# Editing a nanobody against a bacterial metal-dependent regulator

The target was a bacterial metal-dependent transcriptional regulator, or possibly one domain of it. The site was a mostly helical surface that mixed nonpolar and polar side chains and included a short loop.

Target sequence: MSLRYSGENYLKAILLLHQRQGKVREADIAASLKISRPSVSNMVKKLVKKDYVAVLDNDVCLTERGFEAANRLYGRFSVIQIFLIRFLGIPAETARLDAGAMEHVVSDRTFEALQKFVKRNGGVTADDLISYQALDKR

Starting nanobody: QVQLVETGGGLVQAGGSLRLSCATSGFLIRYAPVGWYRQAPGKERELVASIIGVDLEAYADSVKGRFTISRDNAKNTISLEMNSLKPDDTAVYYCNIVYPYGKEQLNWGQGTQVTVSS

Computed backbone of the complex, before any changes:
Amino acid sequence: MSLRYSGENYLKAILLLHQRQGKVREADIAASLKISRPSVSNMVKKLVKKDYVAVLDNDVCLTERGFEAANRLYGRFSVIQIFLIRFLGIPAETARLDAGAMEHVVSDRTFEALQKFVKRNGGVTADDLISYQALDKR
Amino acid sequence: QVQLVETGGGLVQAGGSLRLSCATSGFLIRYAPVGWYRQAPGKERELVASIIGVDLEAYADSVKGRFTISRDNAKNTISLEMNSLKPDDTAVYYCNIVYPYGKEQLNWGQGTQVTVSS
């Protein structure tokens, strides 16, 4: 295990901020995760040391390693969120928070079982996926 | 640096078929949530097909049963097989990683034009 789940949350936040606004400053990360600037600075330094992140002209960028890790987490988040909302009837805000926590700790075996369940029970449409992702705008 | 190059578009008769291809570079797309979008003239870009997680496919209702998305991890490519094409499928088609921002995402390729004549 190369990252704790708090570091993984940073990677996902950086990924999504770059896709929305391009350049990402530590202040943007702090606002997105609702944490202090000193905490962000400390974690960014750790992520740089582990080669998940690079800082170029005050832009906090994902390395190739960081980009792949962030996308994997986002894919897991998406499937878990669909499962909670569609099949367990969990209210959208609770499902978003729970999926965000679960994505870090659910084993690959359990995640694959969740996905198989969703797939076998009617799956999801592209319109549904967009609706669920709209709940994750931050 | 991530780059996306769409190919395979063209002019076809209604009822015809096309296969679109998306070459990616700059990273492996193996587990990324990927998809195909389209944008018809005067309309917003819309998601028509996606693969999320390992192999969970999602389709817009307007294309379900006619379009098939696939991913070739060895070639780092994403494909869209389009059958039973209709004039309403006429659009520029784009591949991308599927993020919550959809049409507001920044990182787009040039796309590939699909024109379906009646």

All structures and binding outcomes here were computed, and none was measured in an assay. Residues are numbered sequentially along each chain, without an antibody numbering scheme.

At the start, the nanobody's CDR1 lay against target F67, E68 and N71. CDR2 reached from target V79 and K119 to the loop at V124, while CDR3 covered target L15, L16, Q19 and Y74. Each round edited the current lead, meaning the best design so far, and was compared with it.

## Round 1: Y99I

Y99 in CDR3 packed against target L15, L16, Q19 and Y74 and hydrogen-bonded to N71. Replacing it with isoleucine was predicted to weaken binding greatly.

I99 only grazed target Q19 and Q133, and binder Y101 and L106 lost contacts too. In this setting, the shorter side chain apparently could not take over the ring's packing, and it had no hydroxyl to offer.

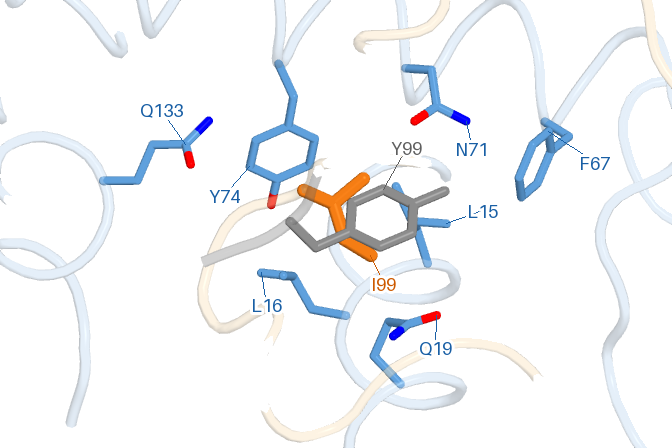
Y99I near target L15, L16, Q19, N71 and Y74, with the old side chain gray, the new one orange and target residues blue. The close-ups each come from a single predicted structure, whose polar contacts are dashed; some don't hold up in repeat predictions, and the text doesn't count them.

## Round 2: S50T/Y99F/L106E

S50 in CDR2 brushed target L129, and Y99 held its original contacts. L106 in CDR3 rested on target Q19 and Q21 and paired with the Q19 backbone. The variant came out behind in the prediction.

T50 still only brushed L129, F99 packed on Q19 alone, and E106 found no stable partner. Weaker CDR3 contact was a plausible cause, though no single edit could be blamed.

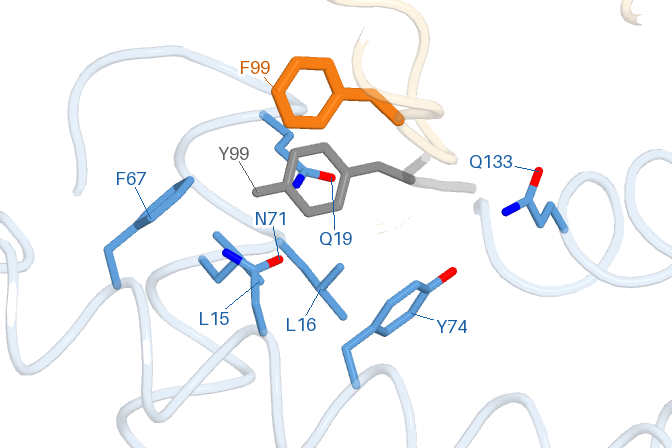
Y99F with target L15, L16, Q19, N71 and Y74.

## Round 3: F27Y/L106T

F27 in CDR1 lay on target F67, and L106 on target Q19 and Q21. Together the edits were predicted to be neutral.

Y27 hydrogen-bonded to the backbone of target L62 and packed on T63, E64 and F67, while binder R30 gained a salt bridge to target E68. T106 disengaged, so gains in CDR1 may have offset losses in CDR3. The lead was unchanged.

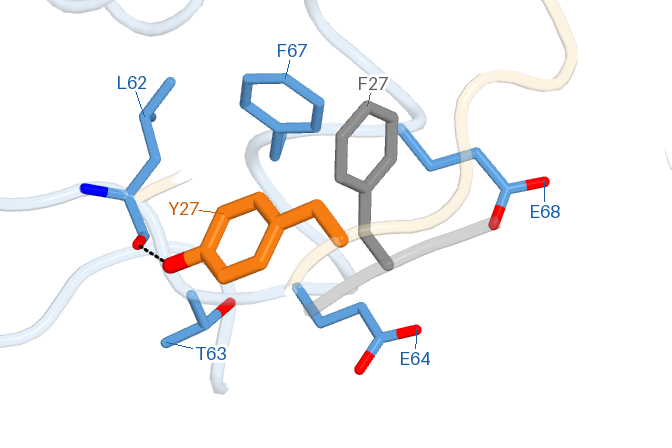
F27Y with target L62, T63, E64 and F67.

## Round 4: Y59V

Y59 in CDR2 formed a backbone-to-backbone hydrogen bond with target A126. Valine here was computed to be unfavorable.

The bond disappeared, leaving only glancing contact with target V124, T125 and A126. Valine has the same backbone groups, but its branching close to the main chain may have disturbed their alignment.

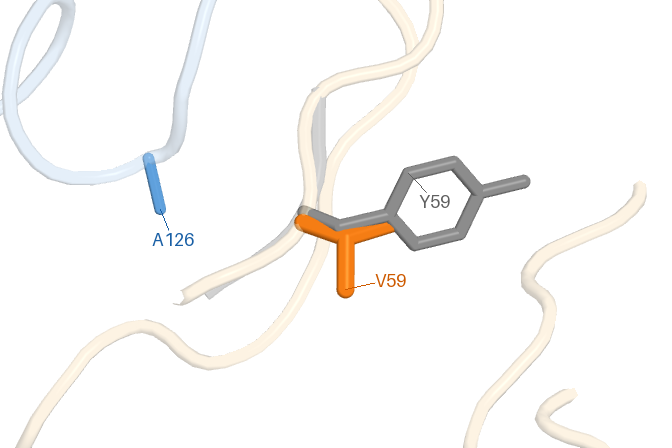
Y59V beside target A126.

## Round 5: P33H/D55W/A58M

P33 in CDR1 touched target N71 and Y74. In CDR2, D55 hydrogen-bonded to target Q115 and formed a salt bridge with K119, while A58 touched V124. The combination was predicted to be strongly deleterious.

No reliable pose emerged, so contacts could not explain the result. Tryptophan removed a complementary charge and all three edits added bulk, either of which might have mattered.

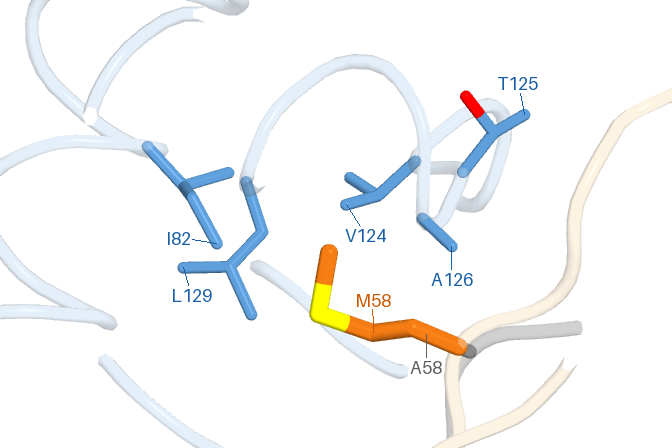
A58M with target V124, T125, A126 and L129.

## Round 6: Y99S/Y101D

Alongside Y99, CDR3 residue Y101 packed on target L16, R20 and K137. With both tyrosines replaced, the nanobody was predicted to bind more weakly.

S99 and D101 merely skimmed target Q133. These small polar groups probably could not cover the surface that the rings had buried.

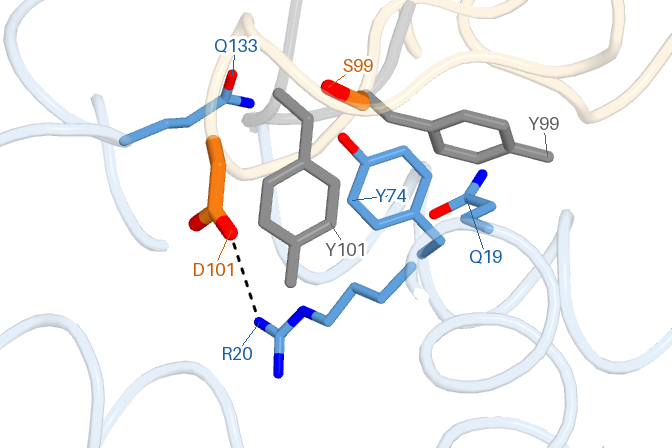
Y99S/Y101D near target Q19, R20, Y74 and Q133, with the old binder laid onto the new pose.

## Round 7: A58V

The methyl group of A58 touched target V124. Valine left predicted binding about the same and was not kept.

V58 also reached target T125 and A126. There seemed to be room here, although the extra contact brought no clear benefit.

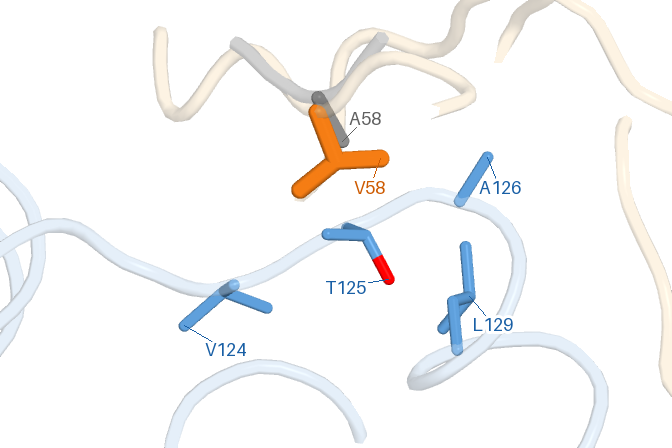
A58V with target V124, T125, A126 and L129.

## Round 8: A58Y

The same alanine, resting on target V124, was changed to tyrosine. This edit was predicted to be neutral, and the starting design remained the current lead.

Y58 spread across target V124, T125, A126 and L129, but binder I52 lost its packing on target V79. One contact may simply have been traded for another.

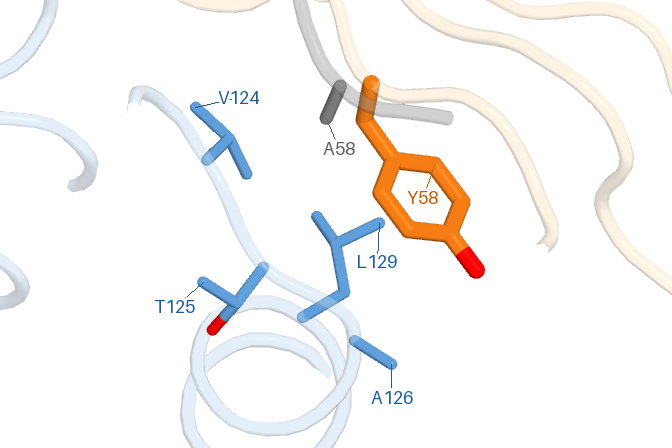
A58Y with target V124, T125, A126 and L129.

## Round 9: A32N/G53T/N107Q

A32 in CDR1 packed on target N71. G53 in CDR2 lay just within reach of target G75, V79, F111 and Q115, and N107 in CDR3 had no consistent partner. The variant came out far behind in the prediction.

Its pose was too uncertain to interpret. Enlarging two small residues close to the target might have caused crowding, but the edits were not tested separately.

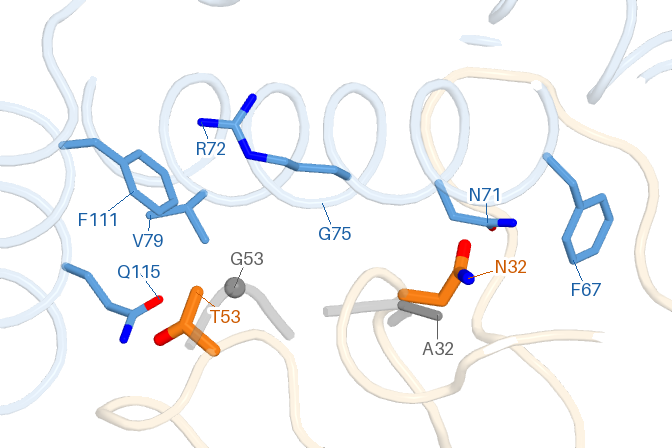
A32N/G53T near target N71, G75, V79, F111 and Q115, with the variant laid onto the earlier design's pose.

## Round 10: A58L/Q105P

A58 touched target V124, while Q105 in CDR3 only brushed target Q19. The pair was predicted to strengthen binding and became the current lead.

L58 packed on target V124, A126 and L129, and P105 made no lasting contact. Binder L28 gained a backbone hydrogen bond to target N71, while Y99 lost its bond to that residue. Leucine may have suited the nonpolar patch, and proline may have stiffened CDR3. Since broader contact at 58 had not helped on its own, leucine could not take sole credit.

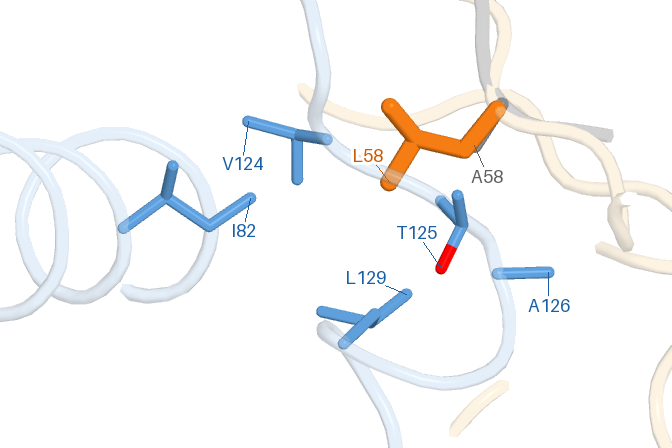
A58L with target V124, T125, A126 and L129.

## Round 11: Y31I/L58F/V98F

In the new lead, Y31 in CDR1 packed on target E68, N71 and R72 and hydrogen-bonded to R72. L58 covered target V124, A126 and L129, and V98 in CDR3 grazed L129 and Q133. These edits were computed to be unfavorable.

The pose shifted. Both phenylalanines packed on target L129, but I31 kept only faint contact, and binder L28 lost its bond to target N71. The loosening of CDR1 may have outweighed the added packing.

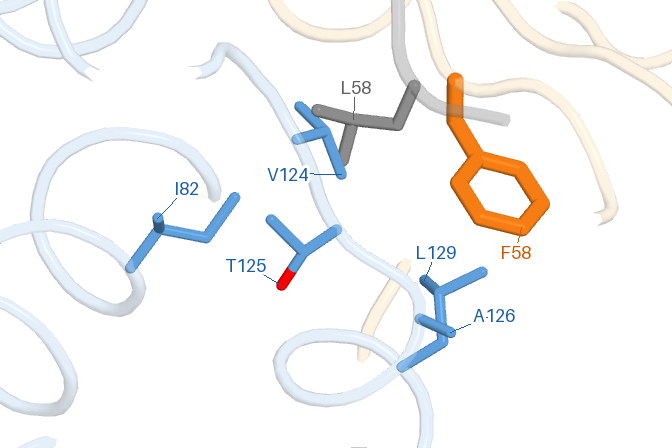
L58F with target V124, T125, A126 and L129.

## Round 12: I52T/L58F

I52 in CDR2 packed on target S78 and V79, and L58 on the patch around target V124. The variant was predicted to bind much more weakly.

No dependable pose was found. Threonine offered less nonpolar surface than isoleucine, a possible cause, but L58F had now appeared in two unfavorable combinations and could have contributed.

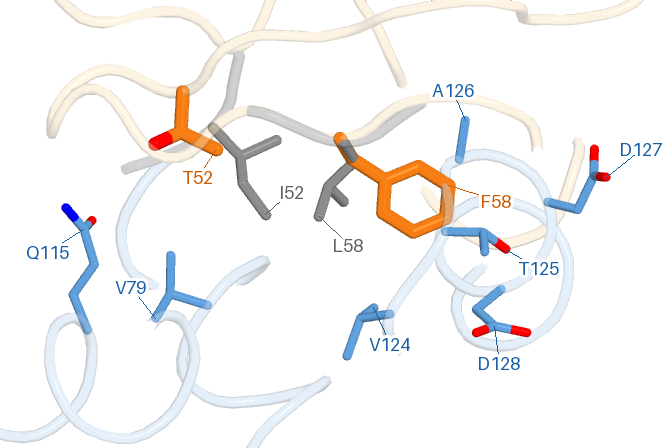
I52T/L58F near target V79, Q115, V124 and A126, with the variant laid onto the earlier design's pose.

## Round 13: P33N

P33 in CDR1 rested on target Y74. Asparagine here was predicted to be beneficial and was carried forward.

N33 hydrogen-bonded to target S78. Its amide could pair with a serine hydroxyl in a way that proline's ring could not, which probably explained the gain from this single edit.

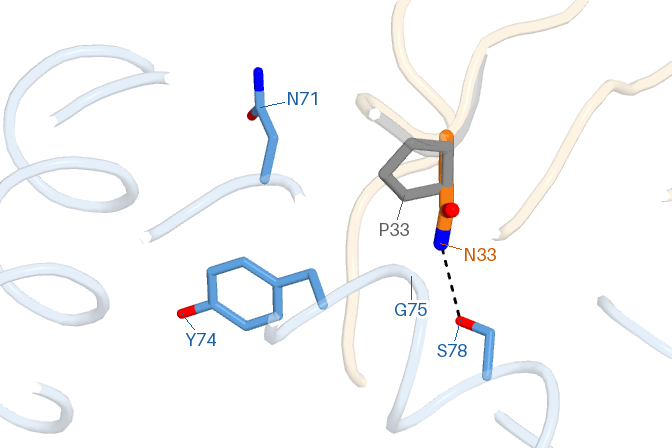
P33N with target N71, Y74, G75 and S78.

## Round 14: S50I/Y99I/K103G

S50 barely reached target L129, Y99 now packed only on target L16 and Q19, and K103 in CDR3 brushed target R20. The variant came out ahead in the prediction and became the current lead.

I50 packed on target L129, and I99 on L15, L16, Q19 and Y74. G103 made no steady contact, but it removed a positive charge near R20. Binder F27 moved from target F67 to H18 and Q19.

Y99I alone had been strongly deleterious in the round 1 prediction. By now, however, the tyrosine had already lost its hydrogen bond and some packing, so replacing it probably cost less. The accompanying edits may also have helped isoleucine fit.

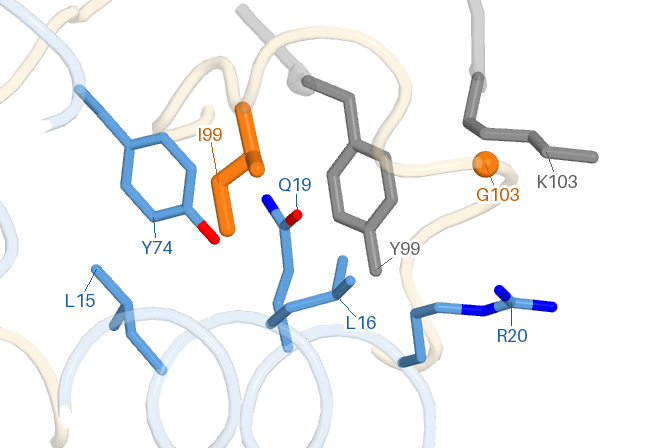
Y99I/K103G with target L15, L16, Q19, R20 and Y74.

## Round 15: Y59R

Y59 still paired with the backbone of target A126. Arginine made little difference to predicted binding and was not kept.

R59 preserved the hydrogen bond that valine had lost. This suggested that backbone geometry mattered more here than the aromatic ring.

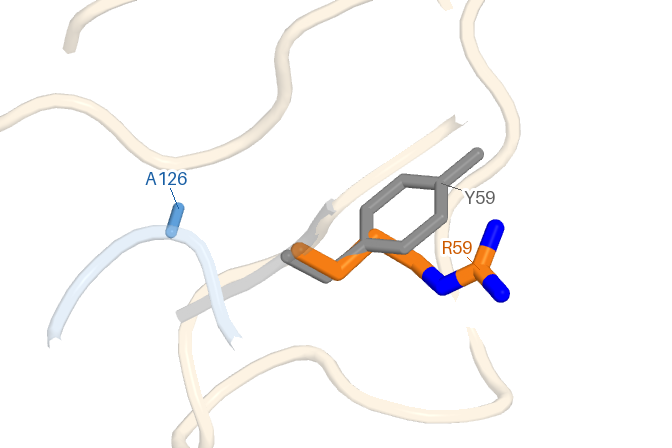
Y59R beside target A126.

## The final design

The best design came from round 14 and carried P33N/S50I/A58L/Y99I/K103G/Q105P. It had a confidently modelled interface and was predicted to bind far more tightly than the starting nanobody.

Final sequence: QVQLVETGGGLVQAGGSLRLSCATSGFLIRYANVGWYRQAPGKERELVAIIIGVDLELYADSVKGRFTISRDNAKNTISLEMNSLKPDDTAVYYCNIVIPYGGEPLNWGQGTQVTVSS

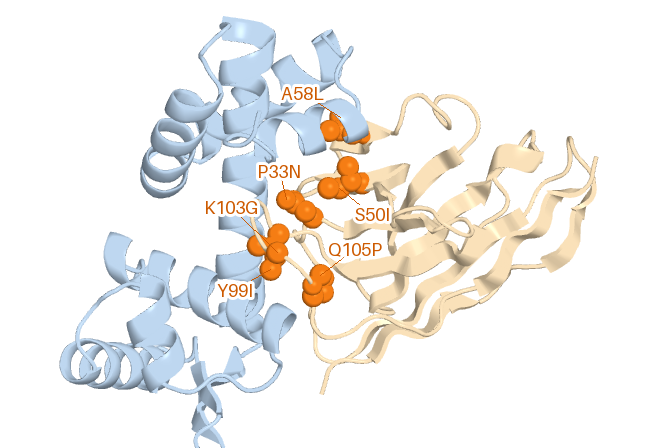
The final complex, with the target pale blue, the binder pale orange and side chains that differ from the start shown as orange spheres.

## What this target wants from a binder

The predictions favored aliphatic side chains at binder positions 50, 52 and 58, gathered around target L129, and at 99, against target L15, L16, Q19 and Y74. Isoleucine at 99 was favorable only in the later combination, so its value depended on context.

The favored design also matched the polar parts of the site. Binder N33 bonded to target S78, Y31 to R72 and Y101 to Q81, while R30 formed salt bridges with target E64 and E68, and D55 with K119. Of these, only N33 was supported by a single edit. Backbone hydrogen bonds joined binder 59 to target A126 and binder 106 to target Q19, and position 59 accepted tyrosine or arginine.

The predictions argued against valine at 59 and gave no reward for size alone at 58. With less certainty, because the edits came in groups, they disfavored small polar residues at 52, 99 and 101, added bulk at 32 and 53, phenylalanine at 58, and removal of Y31 or D55.